# Reading a minibinder's interface with a phage tail assembly protein

The surface this binder covers is mostly helical, with exposed phenylalanine and leucine side chains set among lysines and glutamates. It belongs to a phage tail assembly protein from Marinobacter sp., and the sequence shown may be just one domain.

Target sequence: MTEDKKLILSTQKSIHKPIEIEIDGKTYQNRPLSRTTFDEVKKYEKDALKGDIEALYNQVQVLFGVPIEVLNKIDVRDINTLITYTMEQIFKSSAKTEKEKAEKNGSKPGQPSSA

The binder has 67 residues and lays two helices against this surface.

Starting design: NEDEDIEDMIEYLEDIIEFAKKIKEKIEKKLKKAKDKEDKEALEIFNEINKKRLKLYIKLIEELEKQ

Predicted starting complex, target first:
């Protein structure tokens, strides 16, 4: 019996585990990290670097879907810490992938039998 | 897939780092000229936020390139 598997993707949810944050007892998860999301986050990051404080808050809204009225009550330095944490978590997942490649090289010539 | 994700992330970080360095120079120049106490404090907070982000992005590129 041979299995034919296909990769199923969604614009609404990633196949990867989301990053979670908690604000006032409520949990939020990041939206899919699509090219569109990255472009918006990059635009807001540049605006924030130029001194647009509102852009810091807009980044969190884009990433997690938190209502802006909730975010506006959070200290700007805490918002910055949240963005820093989020970016670190995103790129940490990429580093983990490289560790898995090293393990595969130890047992196979680097050509896995499944995609 | 994995290579595309890493390349996209490196491009993102390189673009932001280049931009942030230019902004940091502008802020530090303004700090040298600032005479008003409130202006100085605002610029210092702003600069500290930006410096922490720049440090993070440089660290993240180094982590990605170690692979």
């Amino acid at each position: 019996m041979t299995e034919d598997k296909k990769l199923i993707l969604s614009t609404q949810k990633s196949i990867h585990k989301p990053i979670e944050i908690e604000i006032d007892g409520k949990t939020y998860q990041n939206r899919p990290l699509s090219r569109t999301t990255f472009d918006e986050v990059k635009k807001y990051e540049k605006d924030a670097l130029k001194g647009d404080i509102e852009a810091l808050y807009n980044q969190v809204q884009v990433l997690f879907g938190v209502p802006i009225e909730v975010l506006n009550k959070i200290d700007v330095r805490d918002i910055n810490t949240l963005i820093t944490y989020t970016m670190e978590q995103i790129f940490k997942s990429s580093a983990k992938t490289e560790k898995e490649k090293a393990e595969k090289n130890g047992s196979k010539p680097g050509q896995p039998s499944s995609a | 897939n994995e290579d595309e994700d890493i390349e996209d992330m490196i491009e993102y970080l390189e673009d932001i780092i280049e931009f942030a360095k230019k902004i940091k120079e502008k802020i530090e120049k303004k700090l040298k000229k600032a005479k008003d106490k409130e202006d100085k404090e605002a610029l210092e907070i702003f600069n500290e936020i930006n410096k922490k982000r720049l440090k993070l992005y440089i660290k993240l590129i180094e982590e990605l390139e170690k692979q």

Every structure here is modelled, and every statement about binding is a prediction drawn from the modelled interface, not a measurement. Each variant makes one substitution in the incumbent, the best design so far, and replaces it only if predicted binding is stronger.

## Along the binder's second helix

Binder Leu60 rests against target Phe91, so what happens on changing leucine 60 to isoleucine? Computed binding goes down, and leucine stays. The variant cannot be placed reliably on the target, leaving no new contacts to inspect. The two side chains are equal in size, which suggests that shape matters: isoleucine branches closer to the backbone.

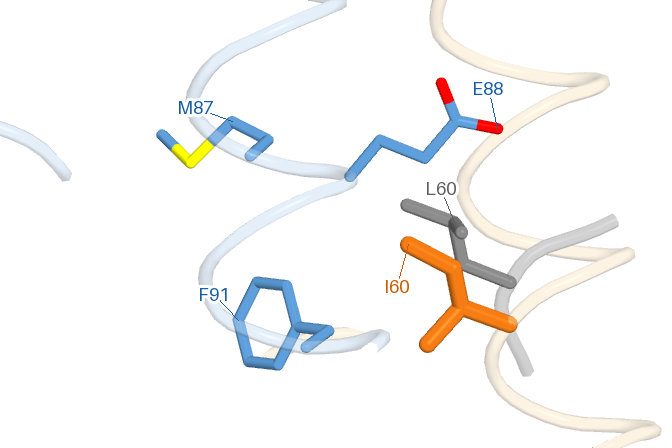
Binder leucine 60 to isoleucine, with the old side chain in gray, the new one in orange, and target Met87, Glu88 and Phe91 in blue. These views use one predicted model apiece and draw its polar contacts as dashes; the text goes by what most predictions agree on, which may be fewer bonds.

One turn away, binder Leu56 lies on target Thr84 and Glu88. What about leucine 56 to serine? Predicted binding is about the same, so the incumbent stands. Serine only grazes those residues, while binder Tyr12 gains a hydrogen bond to target Glu45, and binder Tyr57 and Leu60 meet target Met87 and Glu88, respectively. These gains may offset the lost packing, or leucine may contribute little here.

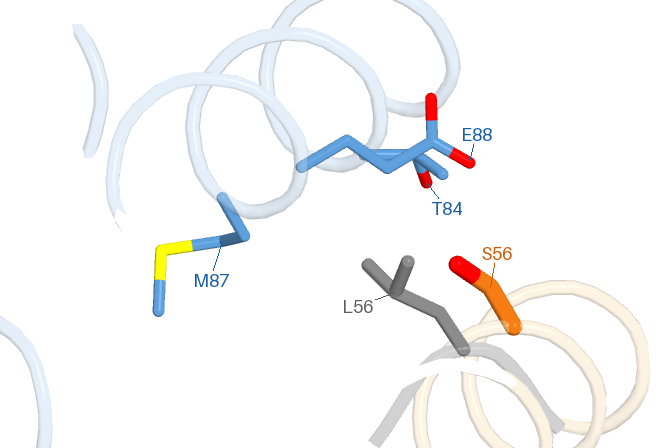
Binder leucine 56 to serine, beside target Thr84, Met87 and Glu88.

Binder Phe46 covers target Leu49, Lys50 and Gly51, where a helix gives way to a loop. How does the design respond to changing phenylalanine 46 to leucine? Computed binding goes up, and this variant becomes the incumbent. Leucine keeps only the contact with target Gly51, so the contacts do not explain the gain. Perhaps a smaller side chain settles more easily against the end of the target helix.

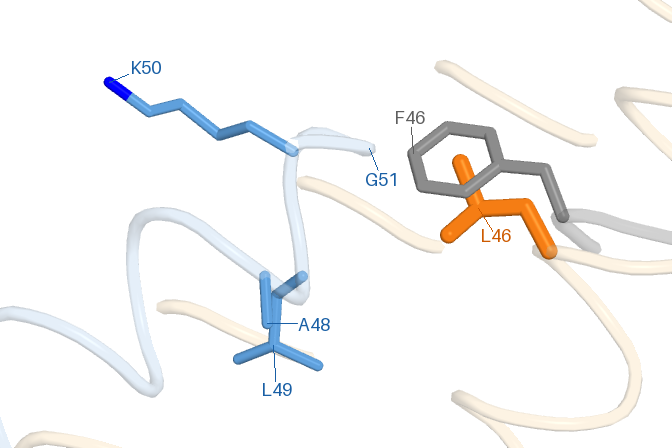
Binder phenylalanine 46 to leucine, near target Ala48, Leu49, Lys50 and Gly51.

Binder Arg53 forms a salt bridge with target Glu45, hydrogen-bonds to target Asn80 and leans on target Ile83. What follows from changing arginine 53 to tyrosine? Predicted binding is much weaker, and arginine remains. No dependable bound arrangement emerges. A rigid, neutral ring cannot make the salt bridge, and it probably fits poorly in a space occupied by a flexible chain.

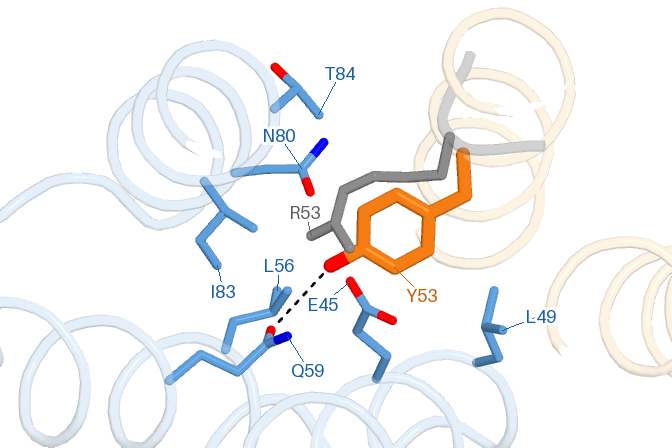
Binder arginine 53 to tyrosine, among target residues including Glu45, Asn80 and Ile83.

With the same three contacts in play, what about arginine 53 to lysine? Computed binding holds roughly level, and the incumbent is kept. Lysine lies against target Glu45 and preserves the salt bridge, though it gives up the contacts with target Asn80 and Ile83. Set beside the tyrosine result, this suggests that a flexible positive side chain reaching Glu45 is the main requirement.

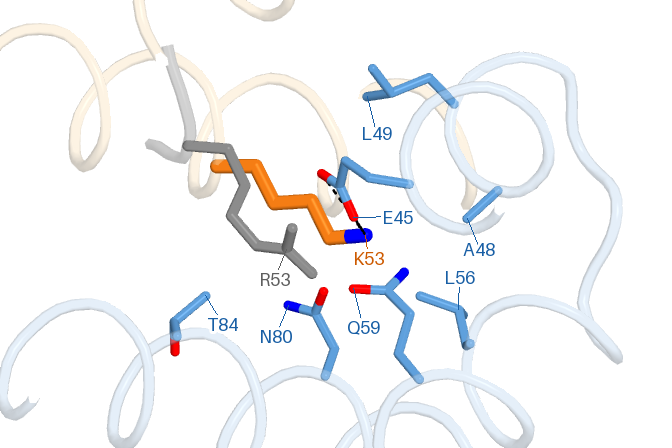
Binder arginine 53 to lysine, with target residues including Glu45, Leu49 and Asn80.

## The hydrophobic face of the binder's first helix

Binder Leu13 touches target Phe91. What does a second aromatic ring do here, in changing leucine 13 to phenylalanine? Computed binding goes down sharply, so leucine is retained. The new ring still meets target Phe91, but binder Tyr12 loses its own contact with that residue. Elsewhere, binder Arg53 gains a hydrogen bond to target Gln59, and binder Leu56 reaches target Met87. The extra bulk may disturb how the neighbouring side chains share Phe91.

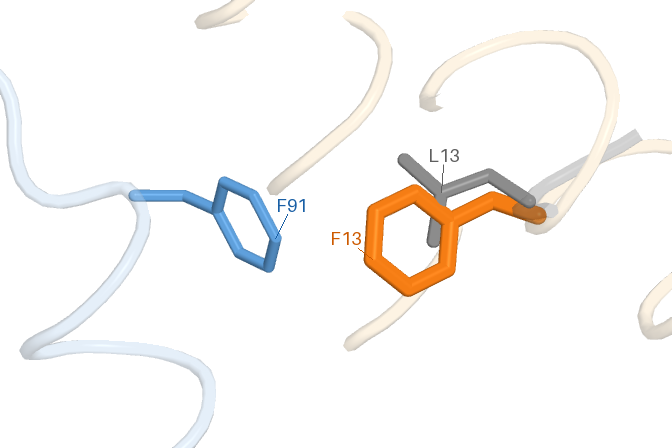
Binder leucine 13 to phenylalanine, next to target Phe91.

Farther along, binder Ile23 sits against target Lys50. Which way does the prediction move on changing isoleucine 23 to phenylalanine? Predicted binding is far weaker, and the variant is set aside. Its position on the target is uncertain, so any explanation is tentative, but there may be too little room for a ring.

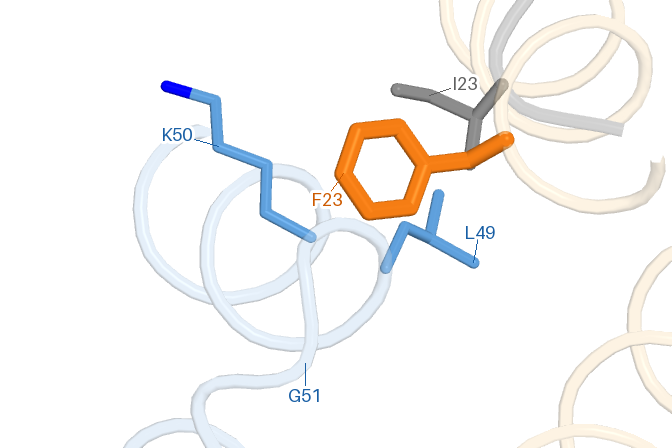
Binder isoleucine 23 to phenylalanine, beside target Leu49, Lys50 and Gly51.

Binder Phe19 spreads across target Lys46, Leu49 and Lys50. What comes of the opposite exchange, phenylalanine 19 to isoleucine? Computed binding goes down a long way, and phenylalanine stays. The modelled complex is too uncertain to give contacts. Lysines have hydrocarbon stems beneath their charged tips, and a broad ring plausibly covers those stems and the adjacent leucine better than isoleucine can.

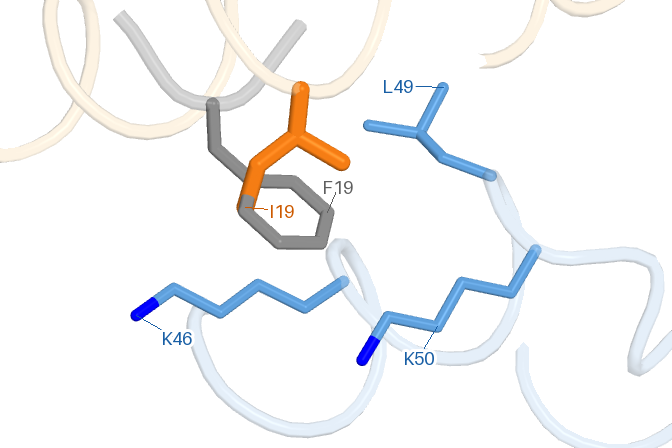
Binder phenylalanine 19 to isoleucine, facing target Lys46, Leu49 and Lys50.

## Across the middle of the interface

Binder Tyr57 both touches target Glu45 and hydrogen-bonds to it. How does another polar side chain fare, in changing tyrosine 57 to asparagine? Predicted binding is weaker, so tyrosine is kept. Asparagine makes no lasting contact with the target. It can donate a hydrogen bond, but it is probably too short to deliver one to Glu45.

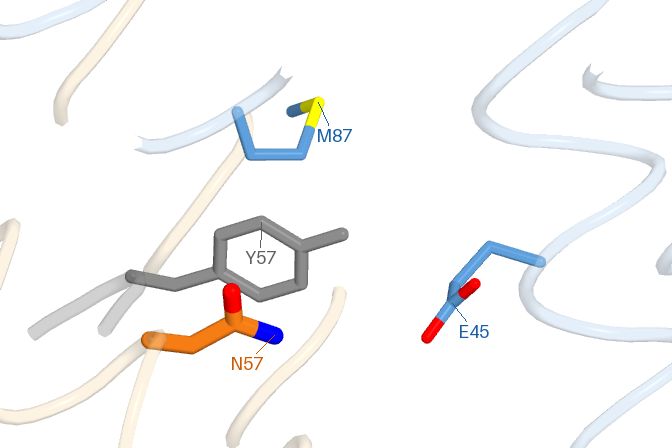
Binder tyrosine 57 to asparagine, with target Glu45 and Met87.

In this incumbent, binder Leu56 rests on target Thr84. What is the effect of enlarging it, leucine 56 to tryptophan? Computed binding is essentially unchanged, and leucine stays. Tryptophan touches target Thr84, Met87 and Glu88 and hydrogen-bonds to Glu88, all without a net benefit. Since serine is also neutral in effect, this position seems to tolerate a wide range of sizes.

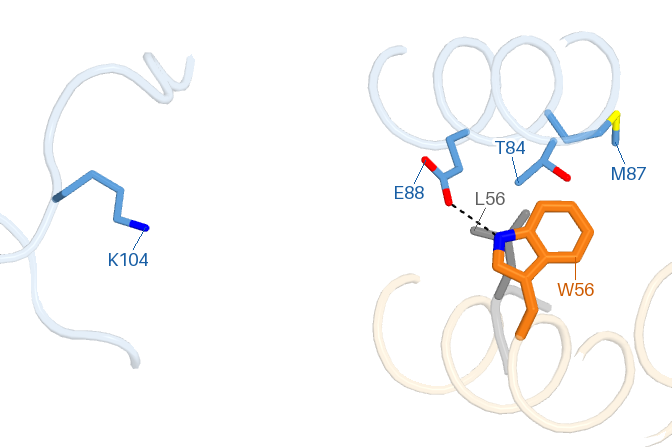
Binder leucine 56 to tryptophan, with target Thr84, Met87, Glu88 and Lys104.

## Around target Asn80 and Leu49

Binder Ile49 only brushes target Asn80. What if its side chain is removed, changing isoleucine 49 to glycine? Predicted binding is stronger, and Gly49 joins Leu46 in the incumbent. Glycine also scarcely reaches Asn80, and the contact changes lie elsewhere. Binder Tyr12 now hydrogen-bonds to target Glu45 and lies against both it and target Met87. Meanwhile, binder Asn50 loses its hydrogen bond to the backbone of target Leu49, and binder Leu56 leaves target Thr84. Glycine usually destabilizes helices, so the gain may come from removing an awkwardly placed isoleucine and letting the binder resettle.

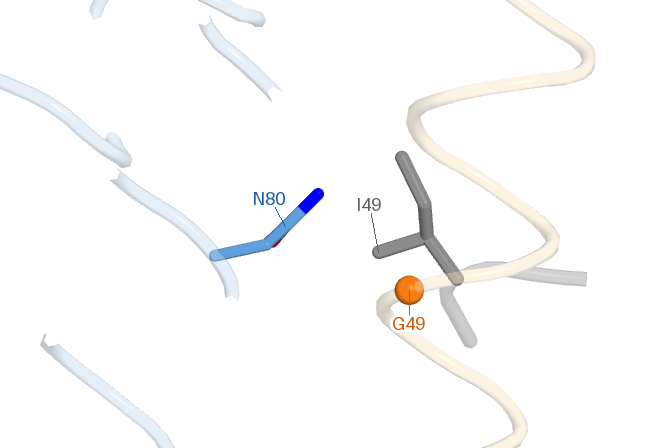
Binder isoleucine 49 to glycine, opposite target Asn80.

With that glycine in place, binder Phe19 still covers target Lys46, Leu49 and Lys50. What does phenylalanine 19 to isoleucine do in this setting? Computed binding goes down, and the ring is retained. Isoleucine reaches target Lys46 and Leu49 but misses Lys50. Binder Asn50 recovers its hydrogen bond, yet binder Asp15 loses its salt bridge to target Lys46, and binder Tyr12 and Ile23 part from target Met87 and Leu49, respectively. A loss in both backgrounds supports the idea that this patch needs the ring's breadth.

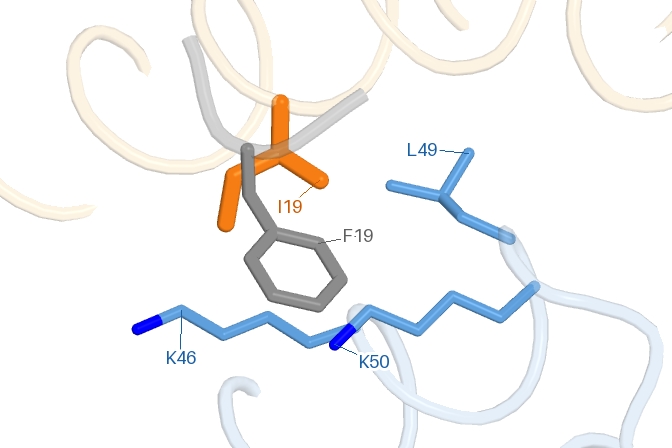
Binder phenylalanine 19 to isoleucine, shown with target Lys46, Leu49 and Lys50.

Binder Gly49 makes only glancing contact with target Asn80. What happens on changing glycine 49 to leucine? Computed binding goes up, giving an incumbent with leucine at both 46 and 49. The new residue lies against target Arg77 and Asn80, and a backbone hydrogen bond links it to Asn80. Binder Asn50 regains its bond to the backbone of target Leu49, and binder Arg53 settles against target Glu45 and Leu56, although binder Tyr12 lets go of target Glu45 and Met87. Leucine suits a helix and branches farther out than isoleucine, so it may avoid that residue's apparent misfit while adding packing that glycine cannot supply.

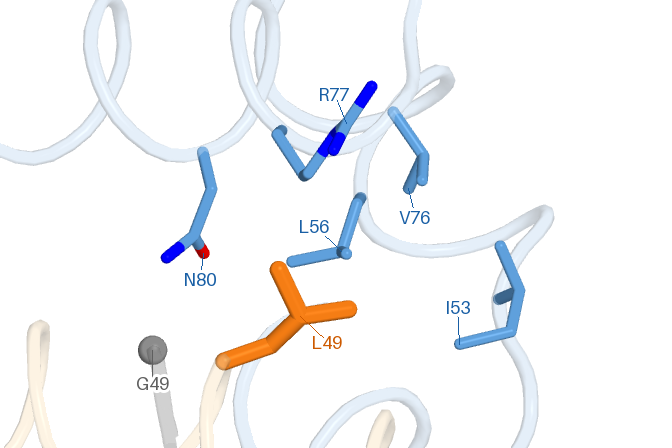
Binder glycine 49 to leucine, among target Ile53, Leu56, Val76, Arg77 and Asn80.

Next door, binder Asn50 touches target Leu49 and hydrogen-bonds to its backbone. How does a hydrophobic replacement, asparagine 50 to leucine, compare? Predicted binding is weaker, so asparagine stays. Leucine still touches target Leu49, but its side chain cannot make the bond. Binder Ala20 and Ile23 also lose target Leu49, and binder Leu49 loses target Arg77. New contacts from binder Leu46 to target Leu49 and Lys50, and a hydrogen bond from binder Tyr12 to the backbone of target Phe38, do not compensate. The asparagine's bond may help align this end of the interface.

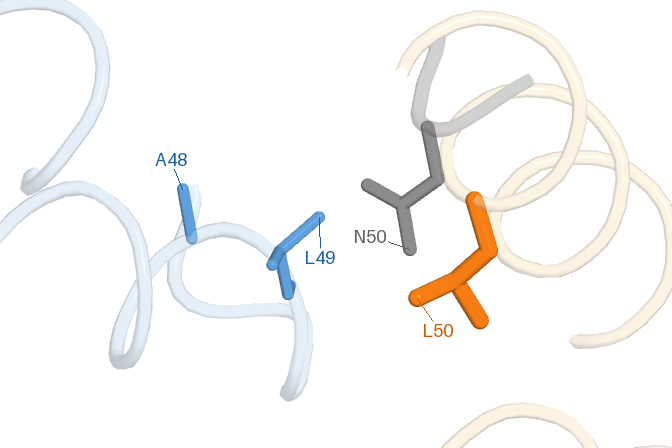
Binder asparagine 50 to leucine, beside target Ala48 and Leu49.

## Along the target helix from Val76 to Glu98

Binder Leu60 now contacts target Glu88 and Phe91. What does a more flexible chain bring, in changing leucine 60 to methionine? Computed binding goes down, and the incumbent holds. Methionine keeps target Phe91 but trades Glu88 for Met87, while binder Tyr12 and Ile16 pick up target Met87 and Lys46, respectively. Isoleucine also falls short here, so leucine's particular shape seems to count beyond its hydrophobicity.

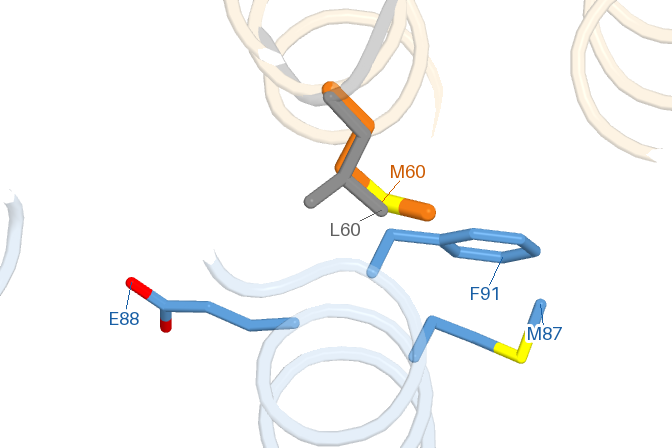
Binder leucine 60 to methionine, with the old binder laid onto the new pose near target Met87, Glu88 and Phe91.

Binder Ile45 has no persistent contact with the target. Does changing isoleucine 45 to leucine make a difference? Predicted binding stays about where it is, and the substitution is not kept. Leucine skims target Val76 and Arg77, and binder Leu64 shifts from target Phe91 to Ala95. Position 45 is probably too peripheral for this exchange to matter.

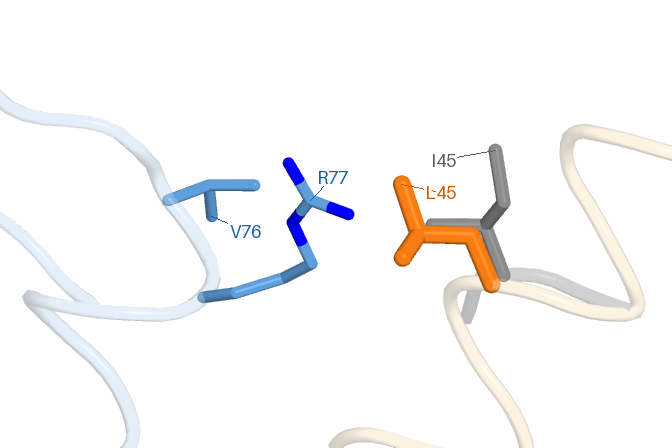
Binder isoleucine 45 to leucine, near target Val76 and Arg77.

Binder Leu56 currently lies on target Thr84 and Glu88. What results from putting a positive charge there, leucine 56 to arginine? Predicted binding is much weaker, and leucine remains. Arginine keeps target Thr84 and forms a salt bridge with Glu88. Binder Ile16 and Tyr57 gain target Lys46 and Thr84, respectively, while binder Arg53 loses target Leu56. These contacts hardly explain so large a drop. Because uncharged serine and tryptophan are tolerated, one possibility is an unfavorable crowding of positive charge between binder Arg53 and Lys59, the latter already a partner of target Glu88.

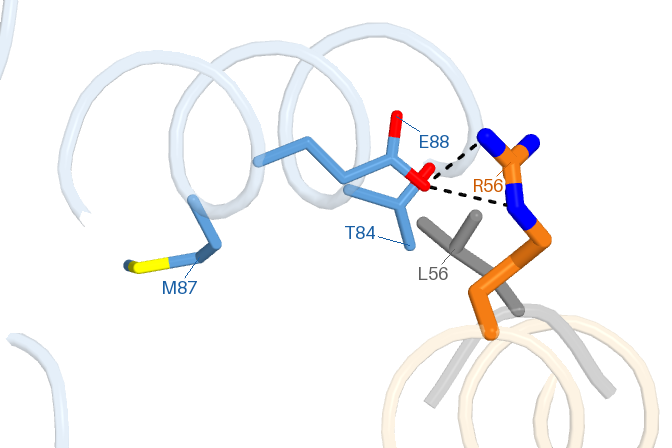
Binder leucine 56 to arginine, facing target Thr84, Met87 and Glu88.

Binder Asp3, near the start of the first helix, has no regular partner on the target. What about removing its charge, aspartate 3 to asparagine? Computed binding shows no real change, so aspartate stays. Asparagine finds no steady partner either, which suggests that this charge matters little to the interface.

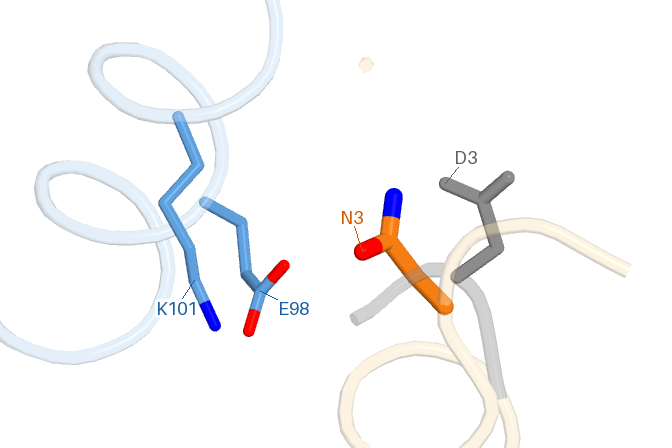
Binder aspartate 3 to asparagine, with target Glu98 and Lys101.

## The whole interface

The best design carries two changes from the start: phenylalanine 46 to leucine, and isoleucine 49 to leucine by way of glycine. Its predicted binding is far stronger than the starting design's, and its interface is modelled with confidence.

Final design: NEDEDIEDMIEYLEDIIEFAKKIKEKIEKKLKKAKDKEDKEALEILNELNKKRLKLYIKLIEELEKQ

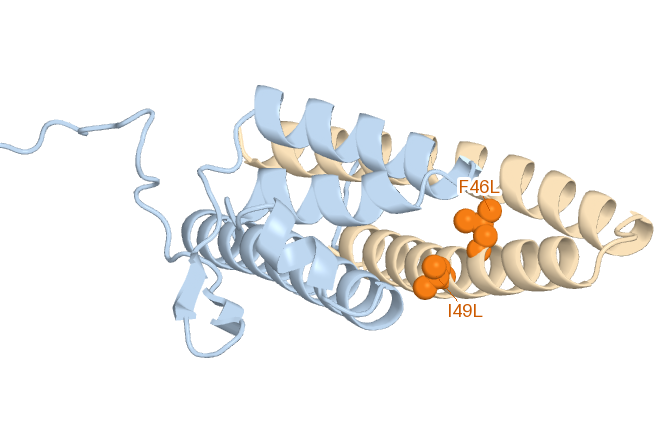
The final complex, with the target in pale blue, the binder in pale orange, and the changed side chains, binder Leu46 and Leu49, as orange spheres.

What, then, does this target want from a binder? At the centre, the predictions favor polar side chains with the reach to meet their partners. Target Glu45 is served by arginine or lysine at binder position 53 and tyrosine at 57, and the backbone of target Leu49 by asparagine at binder position 50.

Around that centre, they favor closely fitted hydrophobic residues. Binder Leu13 and Leu60 meet target Phe91, while binder Phe19 and Ile23 cover the patch around target Leu49 and Lys50. Leucine is preferred at binder position 46, against target Gly51, and at 49, against target Arg77 and Asn80. Modelled salt bridges from binder Asp15 to target Lys42 and Lys46, and from binder Lys59 to target Glu88, accompany this packing, though no variant tests them directly.

The predictions tolerate the substitutions tried at binder positions 3 and 45, and both small and large uncharged residues at 56. They disfavor arginine at 56, phenylalanine at 13 or 23, isoleucine at 19 or 49, isoleucine or methionine at 60, and replacements that give up the salt bridge at 53 or the hydrogen bonds at 50 and 57.